# Replacements in a minibinder against a BrnT family toxin

The target is a bacterial BrnT family toxin.

Target sequence: MYNKLRIVFDPEKDKQNQIKHQGVSLIEAVDFDWCEAVYIKDKRRDYGEHRVIAFGILNNRLFVVVFVDRENERRVISLRKANFREVKRYAQT

Starting binder sequence: MSEEEKEEARKYIRKMFKKLGREPTEKDLEEFVEDVKLNPGKSLEKISYIFLALKPGVDPEQF

The predicted pose of the binder on its target:
Amino acid sequence: MYNKLRIVFDPEKDKQNQIKHQGVSLIEAVDFDWCEAVYIKDKRRDYGEHRVIAFGILNNRLFVVVFVDRENERRVISLRKANFREVKRYAQT
Amino acid sequence: MSEEEKEEARKYIRKMFKKLGREPTEKDLEEFVEDVKLNPGKSLEKISYIFLALKPGVDPEQF
């Protein structure tokens, strides 16, 4: 079950996210369906922190969120629409 | 997560790797177990599809 951590983010990361991901703001993660999301540890590099990738629904569409949980906060690092391959894999279940 | 549940997860993902024509490493098995821990109440099938989708390497859609 999704715990009720406050969603926070770095304004510079939000600016970068909007540039990189078609105007998607990190504030939209407040409406992401954290309860039903599928979570995978982000193993792509050694970030020096425990980043997690969540696949879940936002605005009736599959999104991908990268975040780190600390204390009582969930720090969102990026938010983007899932690509075609990710949607296909998610739907196969 | 009990040791029995961890072993069941390992068996499941090992089977899935074999369907893809690959042998998993011990690291692959333990990474899947860690992801199962992140997803209480979700089926091994659902978790495995997402887990395996990320294994082939480069994801140019990510930051």

All structures and binding changes here come from a computational model that assesses predicted interfaces; none is measured.

## Step 1: I47→M and F63→W

Q: Is predicted binding impaired by I47→M and F63→W in the binder?

A: Yes, impaired, so the starting design remains the baseline, the best design so far. I47, in helix 3, only grazes target V38 and I40, and the terminal F63 has no lasting contact. The variant cannot be placed reliably on the target, and these sparse contacts do not explain the loss.

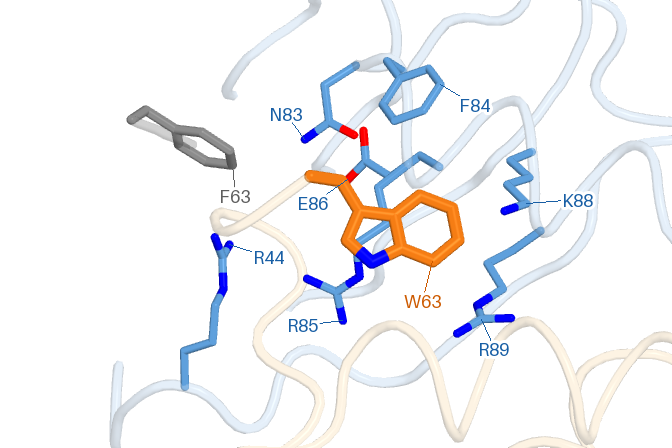
F63→W laid onto the earlier pose, with the old side chain gray, the new one orange, and target residues including R85 and R89 blue. Dashes in these pictures mark polar contacts in a single prediction; the discussion ignores those that don't recur across predictions.

## Step 2: L38→A and A53→I

Q: What is the expected binding outcome of L38→A and A53→I relative to the baseline?

A: Likely impaired. Binder L38, in helix 2, rests against target Y39, I40 and K41. Binder A53, in helix 3, touches target R89 and hydrogen-bonds through its backbone to target R85. The variant's position is uncertain. Alanine may leave a gap, or isoleucine may crowd the arginines, but the effects cannot be separated.

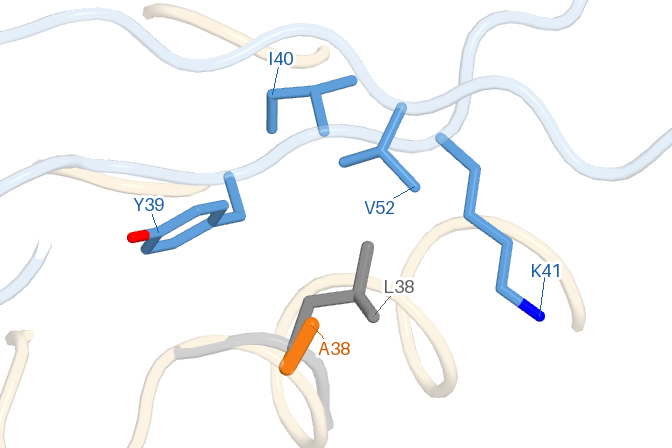
L38→A beside target Y39, I40, K41 and V52.

## Step 3: E31→Y and I47→Y

Q: Might you tell me whether E31→Y and I47→Y make this a weaker binder?

A: Yes, a weaker binder is predicted. E31, in helix 2, lies against target K43, while I47 brushes target V38 and I40. No dependable bound arrangement emerges with the tyrosines. Either ring may be hard to accommodate, and a negative charge near the lysine is also lost.

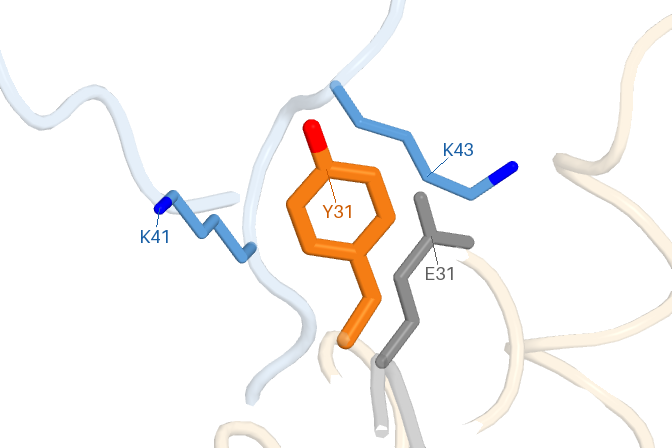
E31→Y beside target K41 and K43.

## Step 4: L54→Q and P60→K

Q: Is predicted binding impaired by L54→Q and P60→K?

A: Not at all; it's enhanced, and both replacements enter the baseline. In helix 3, Q54 sits against target I40 and F55 just as leucine does, but offers a polar amide at its tip. Binder loop position 60 has no persistent target contact as proline or lysine. The unchanged contacts leave the gain unexplained, and neither replacement can take sole credit.

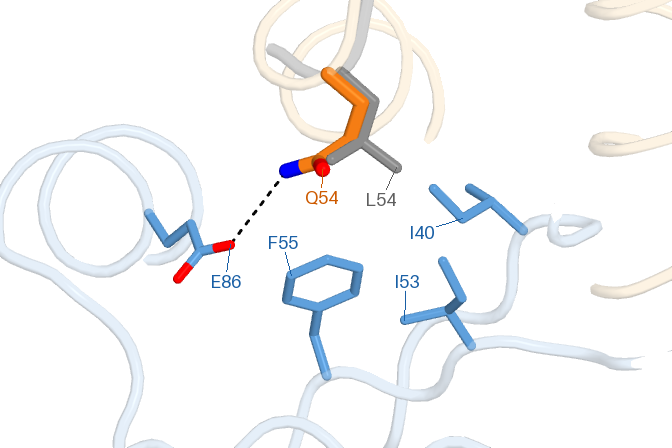
L54→Q beside target I40, I53, F55 and E86.

## Step 5: Y49→Q and F63→R

Q: How is binding expected to compare with the baseline after Y49→Q and F63→R?

A: Likely much improved, and both are carried forward. In helix 3, Y49 leans on target Q92 and T93, whereas Q49 contacts target R89 and Q92 and hydrogen-bonds to R89. Binder F63 by now touches that arginine too, but R63 has no steady partner. An amide may suit this polar patch better than a ring, though either replacement could drive the gain.

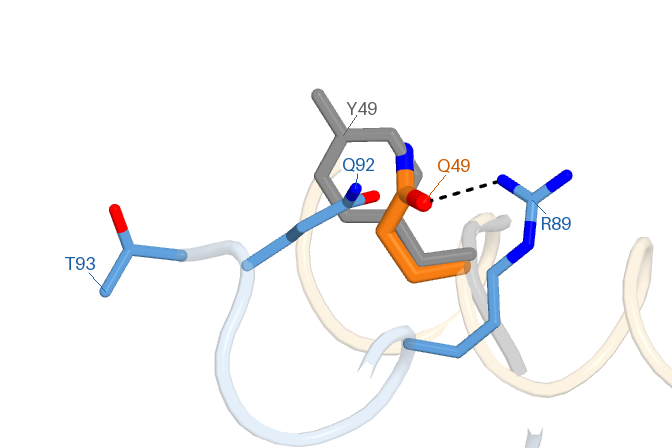
Y49→Q beside target R89, Q92 and T93.

## Step 6: N39→V and K46→H

Q: Could you tell me if N39→V and K46→H weaken the binder?

A: Yes, it is predicted to be far weaker. The binder's loop residue N39 nestles against target V38 and Y39, hydrogen-bonding to the Y39 backbone. Binder K46, in helix 3, contacts target V38 and Y90 and bonds to the Y90 backbone. The variant has no trustworthy placement. Valine lacks a polar group and histidine lacks lysine's reach, so either bond may be lost.

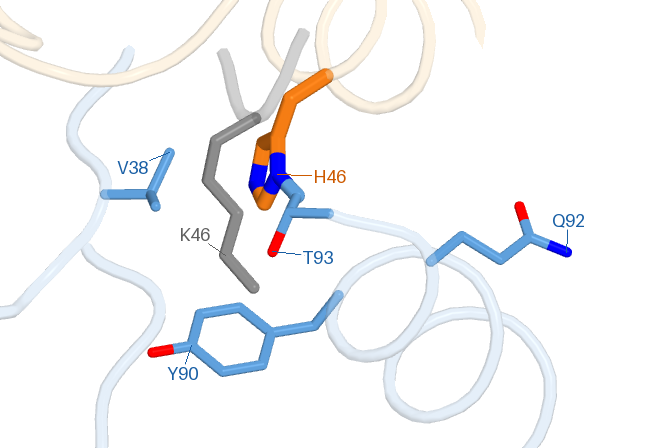
K46→H beside target V38, Y90, Q92 and T93.

## Step 7: D35→I

Q: Is predicted binding impaired by D35→I?

A: Yes, severely. D35, in helix 2, touches target I40, hydrogen-bonds to the backbone of target K41 and forms a salt bridge with target K43. With isoleucine, the model finds no convincing complex. Lost polar contacts or added hydrophobic bulk could be responsible, and this step alone cannot tell them apart.

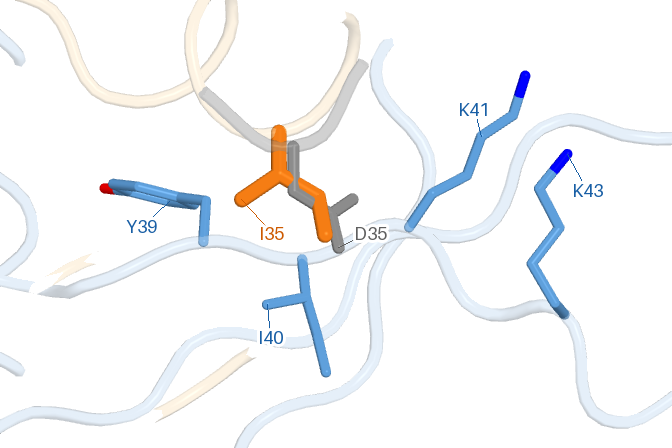
D35→I beside target Y39, I40, K41 and K43.

## Step 8: E34→Q and N39→D

Q: What binding outcome is expected from E34→Q and N39→D?

A: Likely far poorer than the baseline. E34, in helix 2, forms a salt bridge with target K41, and binder N39 bonds to the target Y39 backbone. The new contacts cannot be read with confidence. Aspartate keeps asparagine's shape but cannot donate a side-chain hydrogen bond, which may matter here, although glutamine also removes the charge at 34.

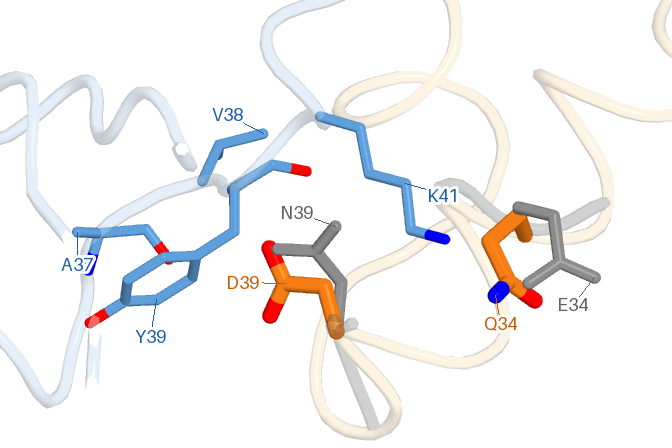
N39→D and E34→Q laid onto the earlier pose, near target A37, V38, Y39 and K41.

## Step 9: N39→H and I47→A

Q: Might you tell me whether N39→H and I47→A give a weaker binder?

A: Yes, a much weaker one in the prediction, with no settled position on the target. Binder I47 only skims target V38, while N39 bonds to the target backbone. Histidine's ring may not reproduce that bond's geometry, but alanine could also loosen the binder's own packing.

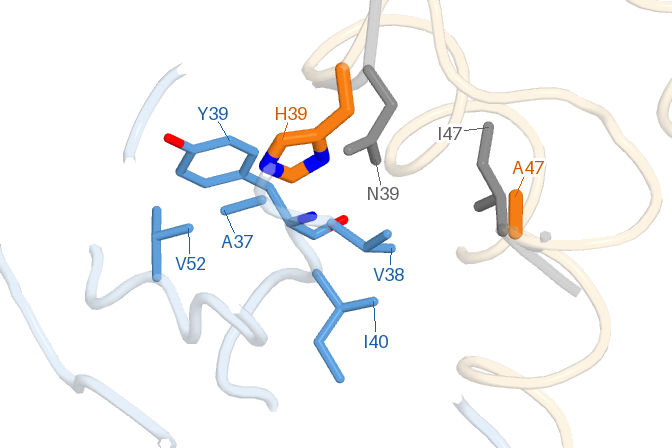
N39→H and I47→A laid onto the earlier pose, near target V38, Y39 and I40.

## Step 10: N39→T and I50→W

Q: Is computed binding impaired by N39→T and I50→W?

A: Yes, greatly. I50, in helix 3, meets a hydrophobic patch made of target V38, I40, F55 and Y90. How the variant would sit is unresolved. Threonine's hydroxyl may fall short of the target backbone that N39 reaches, or tryptophan may be too large. The pairing prevents a verdict on either alone.

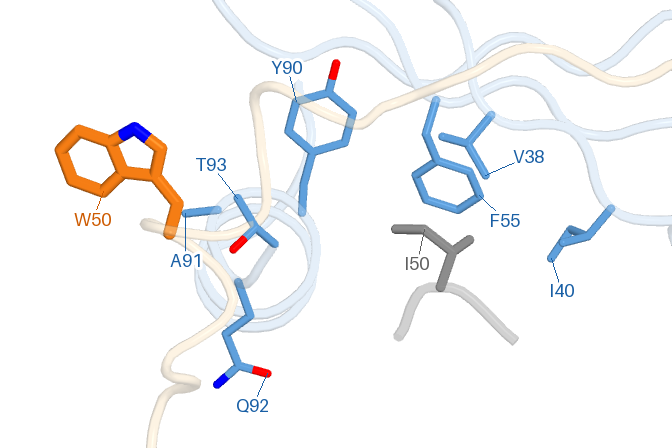
I50→W laid onto the earlier pose, near target V38, I40, F55 and Y90.

## Step 11: D35→S

Q: What is the expected binding outcome of D35→S relative to the baseline?

A: Likely comparable, and the baseline keeps D35. Serine retains the contact with target I40 and the bond to the target K41 backbone, but loses the salt bridge to target K43, which binder E30 takes up. Binder L38 and Q54 leave target I40, while binder F51 meets it and L38 reaches target V52. A small polar residue seems sufficient, perhaps helped by these shifts.

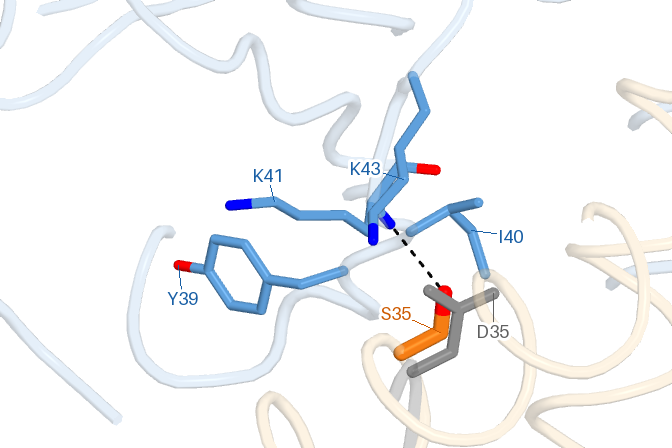
D35→S beside target Y39, I40, K41 and K43.

## Step 12: E34→F and Q49→L

Q: Could you tell me if E34→F and Q49→L make the binder weaker?

A: Yes, far weaker, as modelled. F34 lies against target K41 without glutamate's salt bridge. L49 touches target Q92 and T93, giving up glutamine's contact and hydrogen bond with target R89. Both replacements put hydrophobic groups where charged target residues had polar partners, a plausible cost that cannot be assigned to just one.

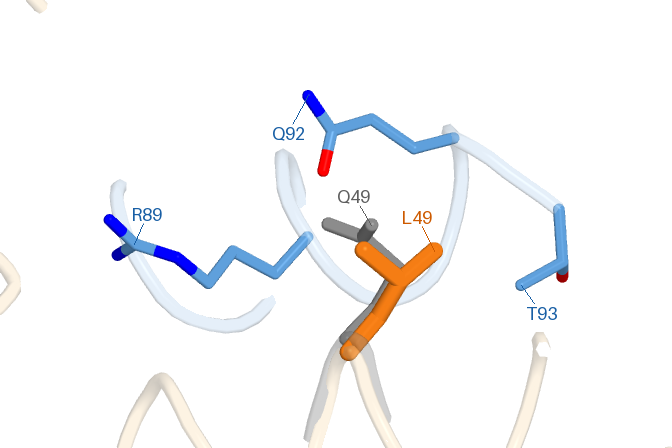
Q49→L beside target R89, Q92 and T93.

## Step 13: E31→Q and D35→L

Q: Is predicted binding impaired by E31→Q and D35→L?

A: Yes, heavily, and no reliable complex is found. In the baseline both acidic residues contact target K43, and D35 also bonds to the target K41 backbone. Leucine may repeat the difficulty seen with isoleucine at 35, though removing both charges near the lysine could contribute.

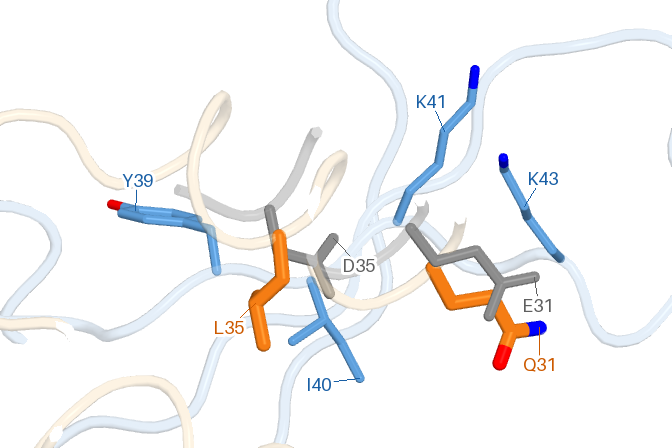
D35→L and E31→Q beside target Y39, I40, K41 and K43.

## Step 14: D35→A

Q: How is binding expected to compare with the baseline after D35→A?

A: Likely about the same, so D35 stays. Alanine only brushes target Y39 and I40, making neither the hydrogen bond nor the salt bridge. Binder F51 takes over from Q54 against target I40. Since those polar contacts prove dispensable in the model, bulk is the likelier reason for isoleucine's poor showing.

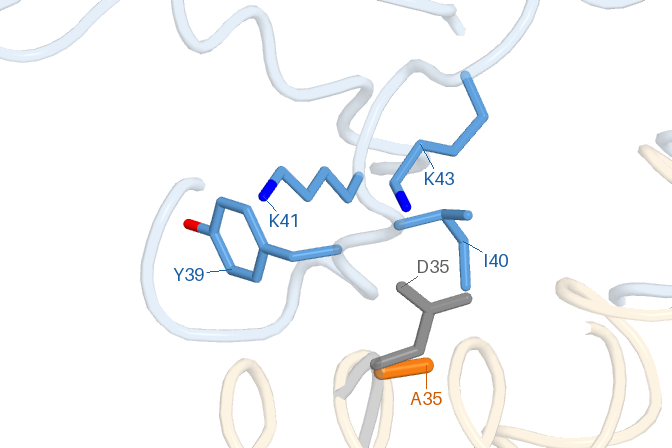
D35→A beside target Y39, I40, K41 and K43.

## Step 15: E34→V

Q: Might you tell me whether E34→V makes this a weaker binder?

A: Not weaker, just equivalent in the prediction, and E34 is retained. Valine rests against target K41 in place of the salt bridge, so that charge pair appears to add little. This shifts suspicion toward N39→D in step 8 and Q49→L in step 12, although glutamine and phenylalanine need not behave like valine.

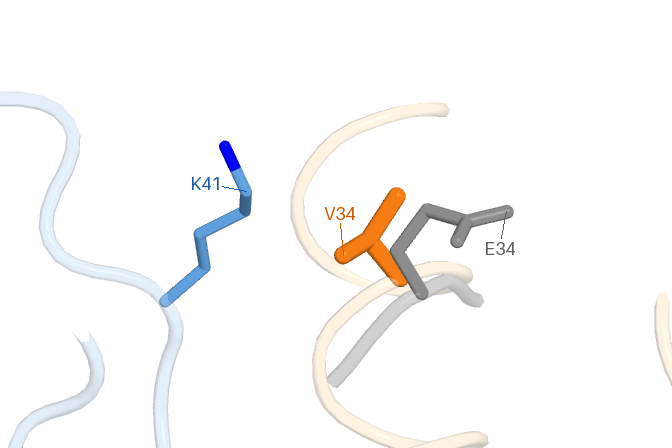
E34→V beside target K41.

## Step 16: N39→M

Q: Is modelled binding impaired by N39→M?

A: Yes, sharply, and the binder's placement becomes uncertain. Methionine is longer than asparagine and has no amide to bond with the target Y39 backbone. This step isolates binder position 39 and agrees with the paired replacements to valine, aspartate, histidine and threonine. The site seems to need asparagine's particular size and hydrogen-bonding pattern.

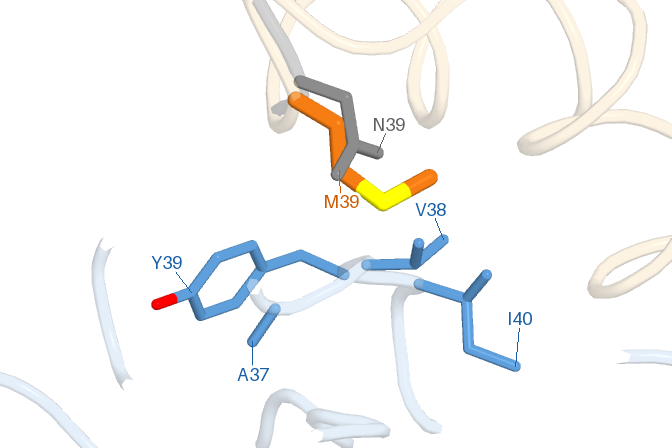
N39→M laid onto the earlier pose, near target A37, V38, Y39 and I40.

## Step 17: I50→Y

Q: What binding outcome is expected from I50→Y?

A: Likely improved, and Y50 joins the baseline. Tyrosine keeps isoleucine's contacts with target V38, I40 and F55 and meets target R89 instead of Y90. Its ring may cover the hydrophobic patch more fully. The gain comes even though binder K46 no longer rests on target Y90, and binder Q49 loses its hydrogen bond to target R89 and its contact with target Q92.

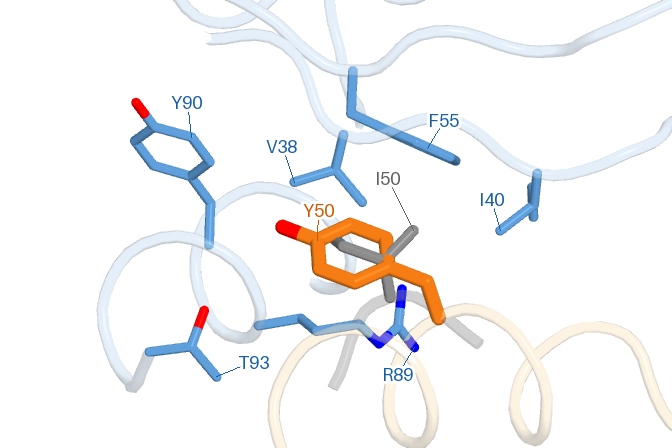
I50→Y beside target V38, I40, F55, R89 and Y90.

## Step 18: E31→D and Y50→R

Q: Could you tell me if E31→D and Y50→R weaken the binder?

A: Yes, weaker binding is predicted. D31 stays against target K43 and gains a salt bridge to it, while binder D35 loses its own. R50 still contacts target V38, I40 and F55, trades target R89 for Y90, and hydrogen-bonds to target T93. Binder N39 also picks up target V38. A positive charge on a hydrophobic patch may outweigh these additions, but E31→D could share the blame.

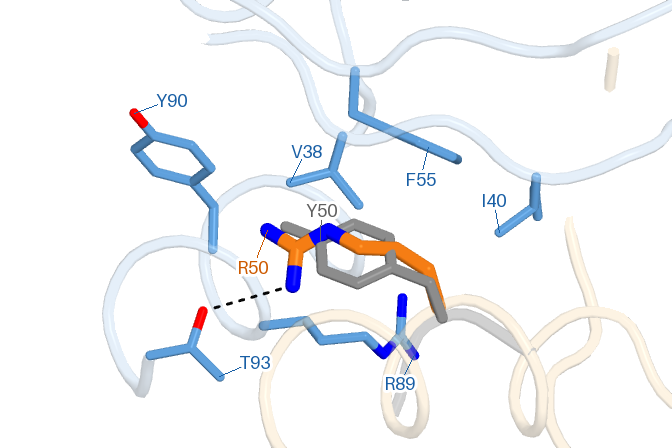
Y50→R beside target V38, I40, F55, R89, Y90 and T93.

## Step 19: D35→V and K60→M

Q: Is predicted binding impaired by D35→V and K60→M?

A: Yes, impaired, and neither is kept. V35 touches target I40 but lacks aspartate's bonds to target K41 and K43, and binder Y50 loses its contact with I40. Neither K60 nor M60 engages the target steadily. Because alanine is tolerated at 35, valine's branched bulk is a plausible cause, though an effect from position 60 remains possible.

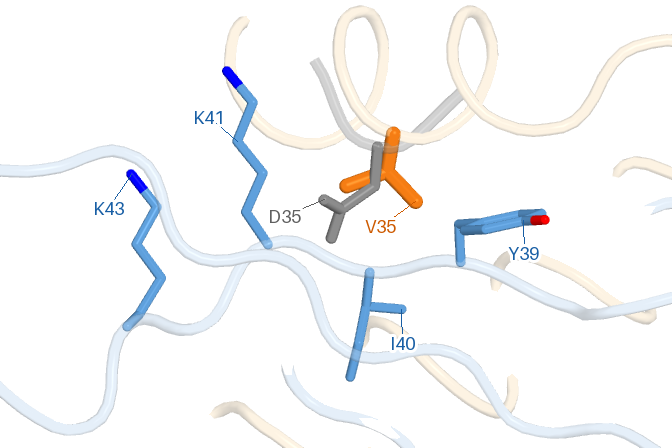
D35→V beside target Y39, I40, K41 and K43.

## The resulting design

The best design overall is the baseline from step 17. It carries Y49→Q, I50→Y, L54→Q, P60→K and F63→R, and is predicted to bind far better than the starting design, with a confidently modelled interface.

Final binder sequence: MSEEEKEEARKYIRKMFKKLGREPTEKDLEEFVEDVKLNPGKSLEKISQYFLAQKPGVDKEQR

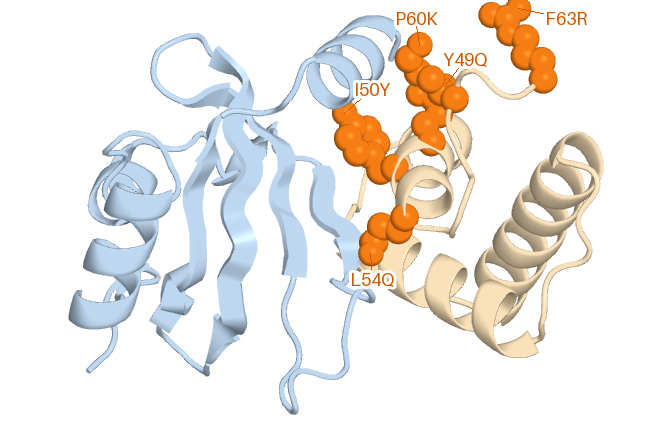
The whole final complex, with the target pale blue, the binder pale orange, and side chains that differ from the start as orange spheres.

## What this target wants from a binder

The predictions favor a binder that follows the target strand from V38 to K41 and hydrogen-bonds to its backbone. Asparagine at binder position 39 is the clearest preference, since every variant lacking it fares far worse. Nearby, binder L38 lies along the strand and binder K42 bonds to the backbone of target A37, though neither is tested alone. Binder position 35 should stay compact: aspartate, serine and alanine perform alike. Position 34 accepts glutamate or valine, so neither salt bridge from these two positions appears essential.

On the hydrophobic patch of target V38, I40 and F55, the predictions favor tyrosine over isoleucine at binder position 50. They also favor designs with glutamine at 49 and 54, although each arrives with a second replacement. In the final model, Q49 rests on target R89, Q54 bonds to the backbone of target K41 and K43, binder K46 bonds to target T93, and binder D59 pairs with target R85.

Above all, the predictions argue against replacing binder N39 or putting a branched hydrophobic side chain at 35. Leucine at 49 and arginine at 50 also look unfavorable, on the weaker evidence of paired replacements.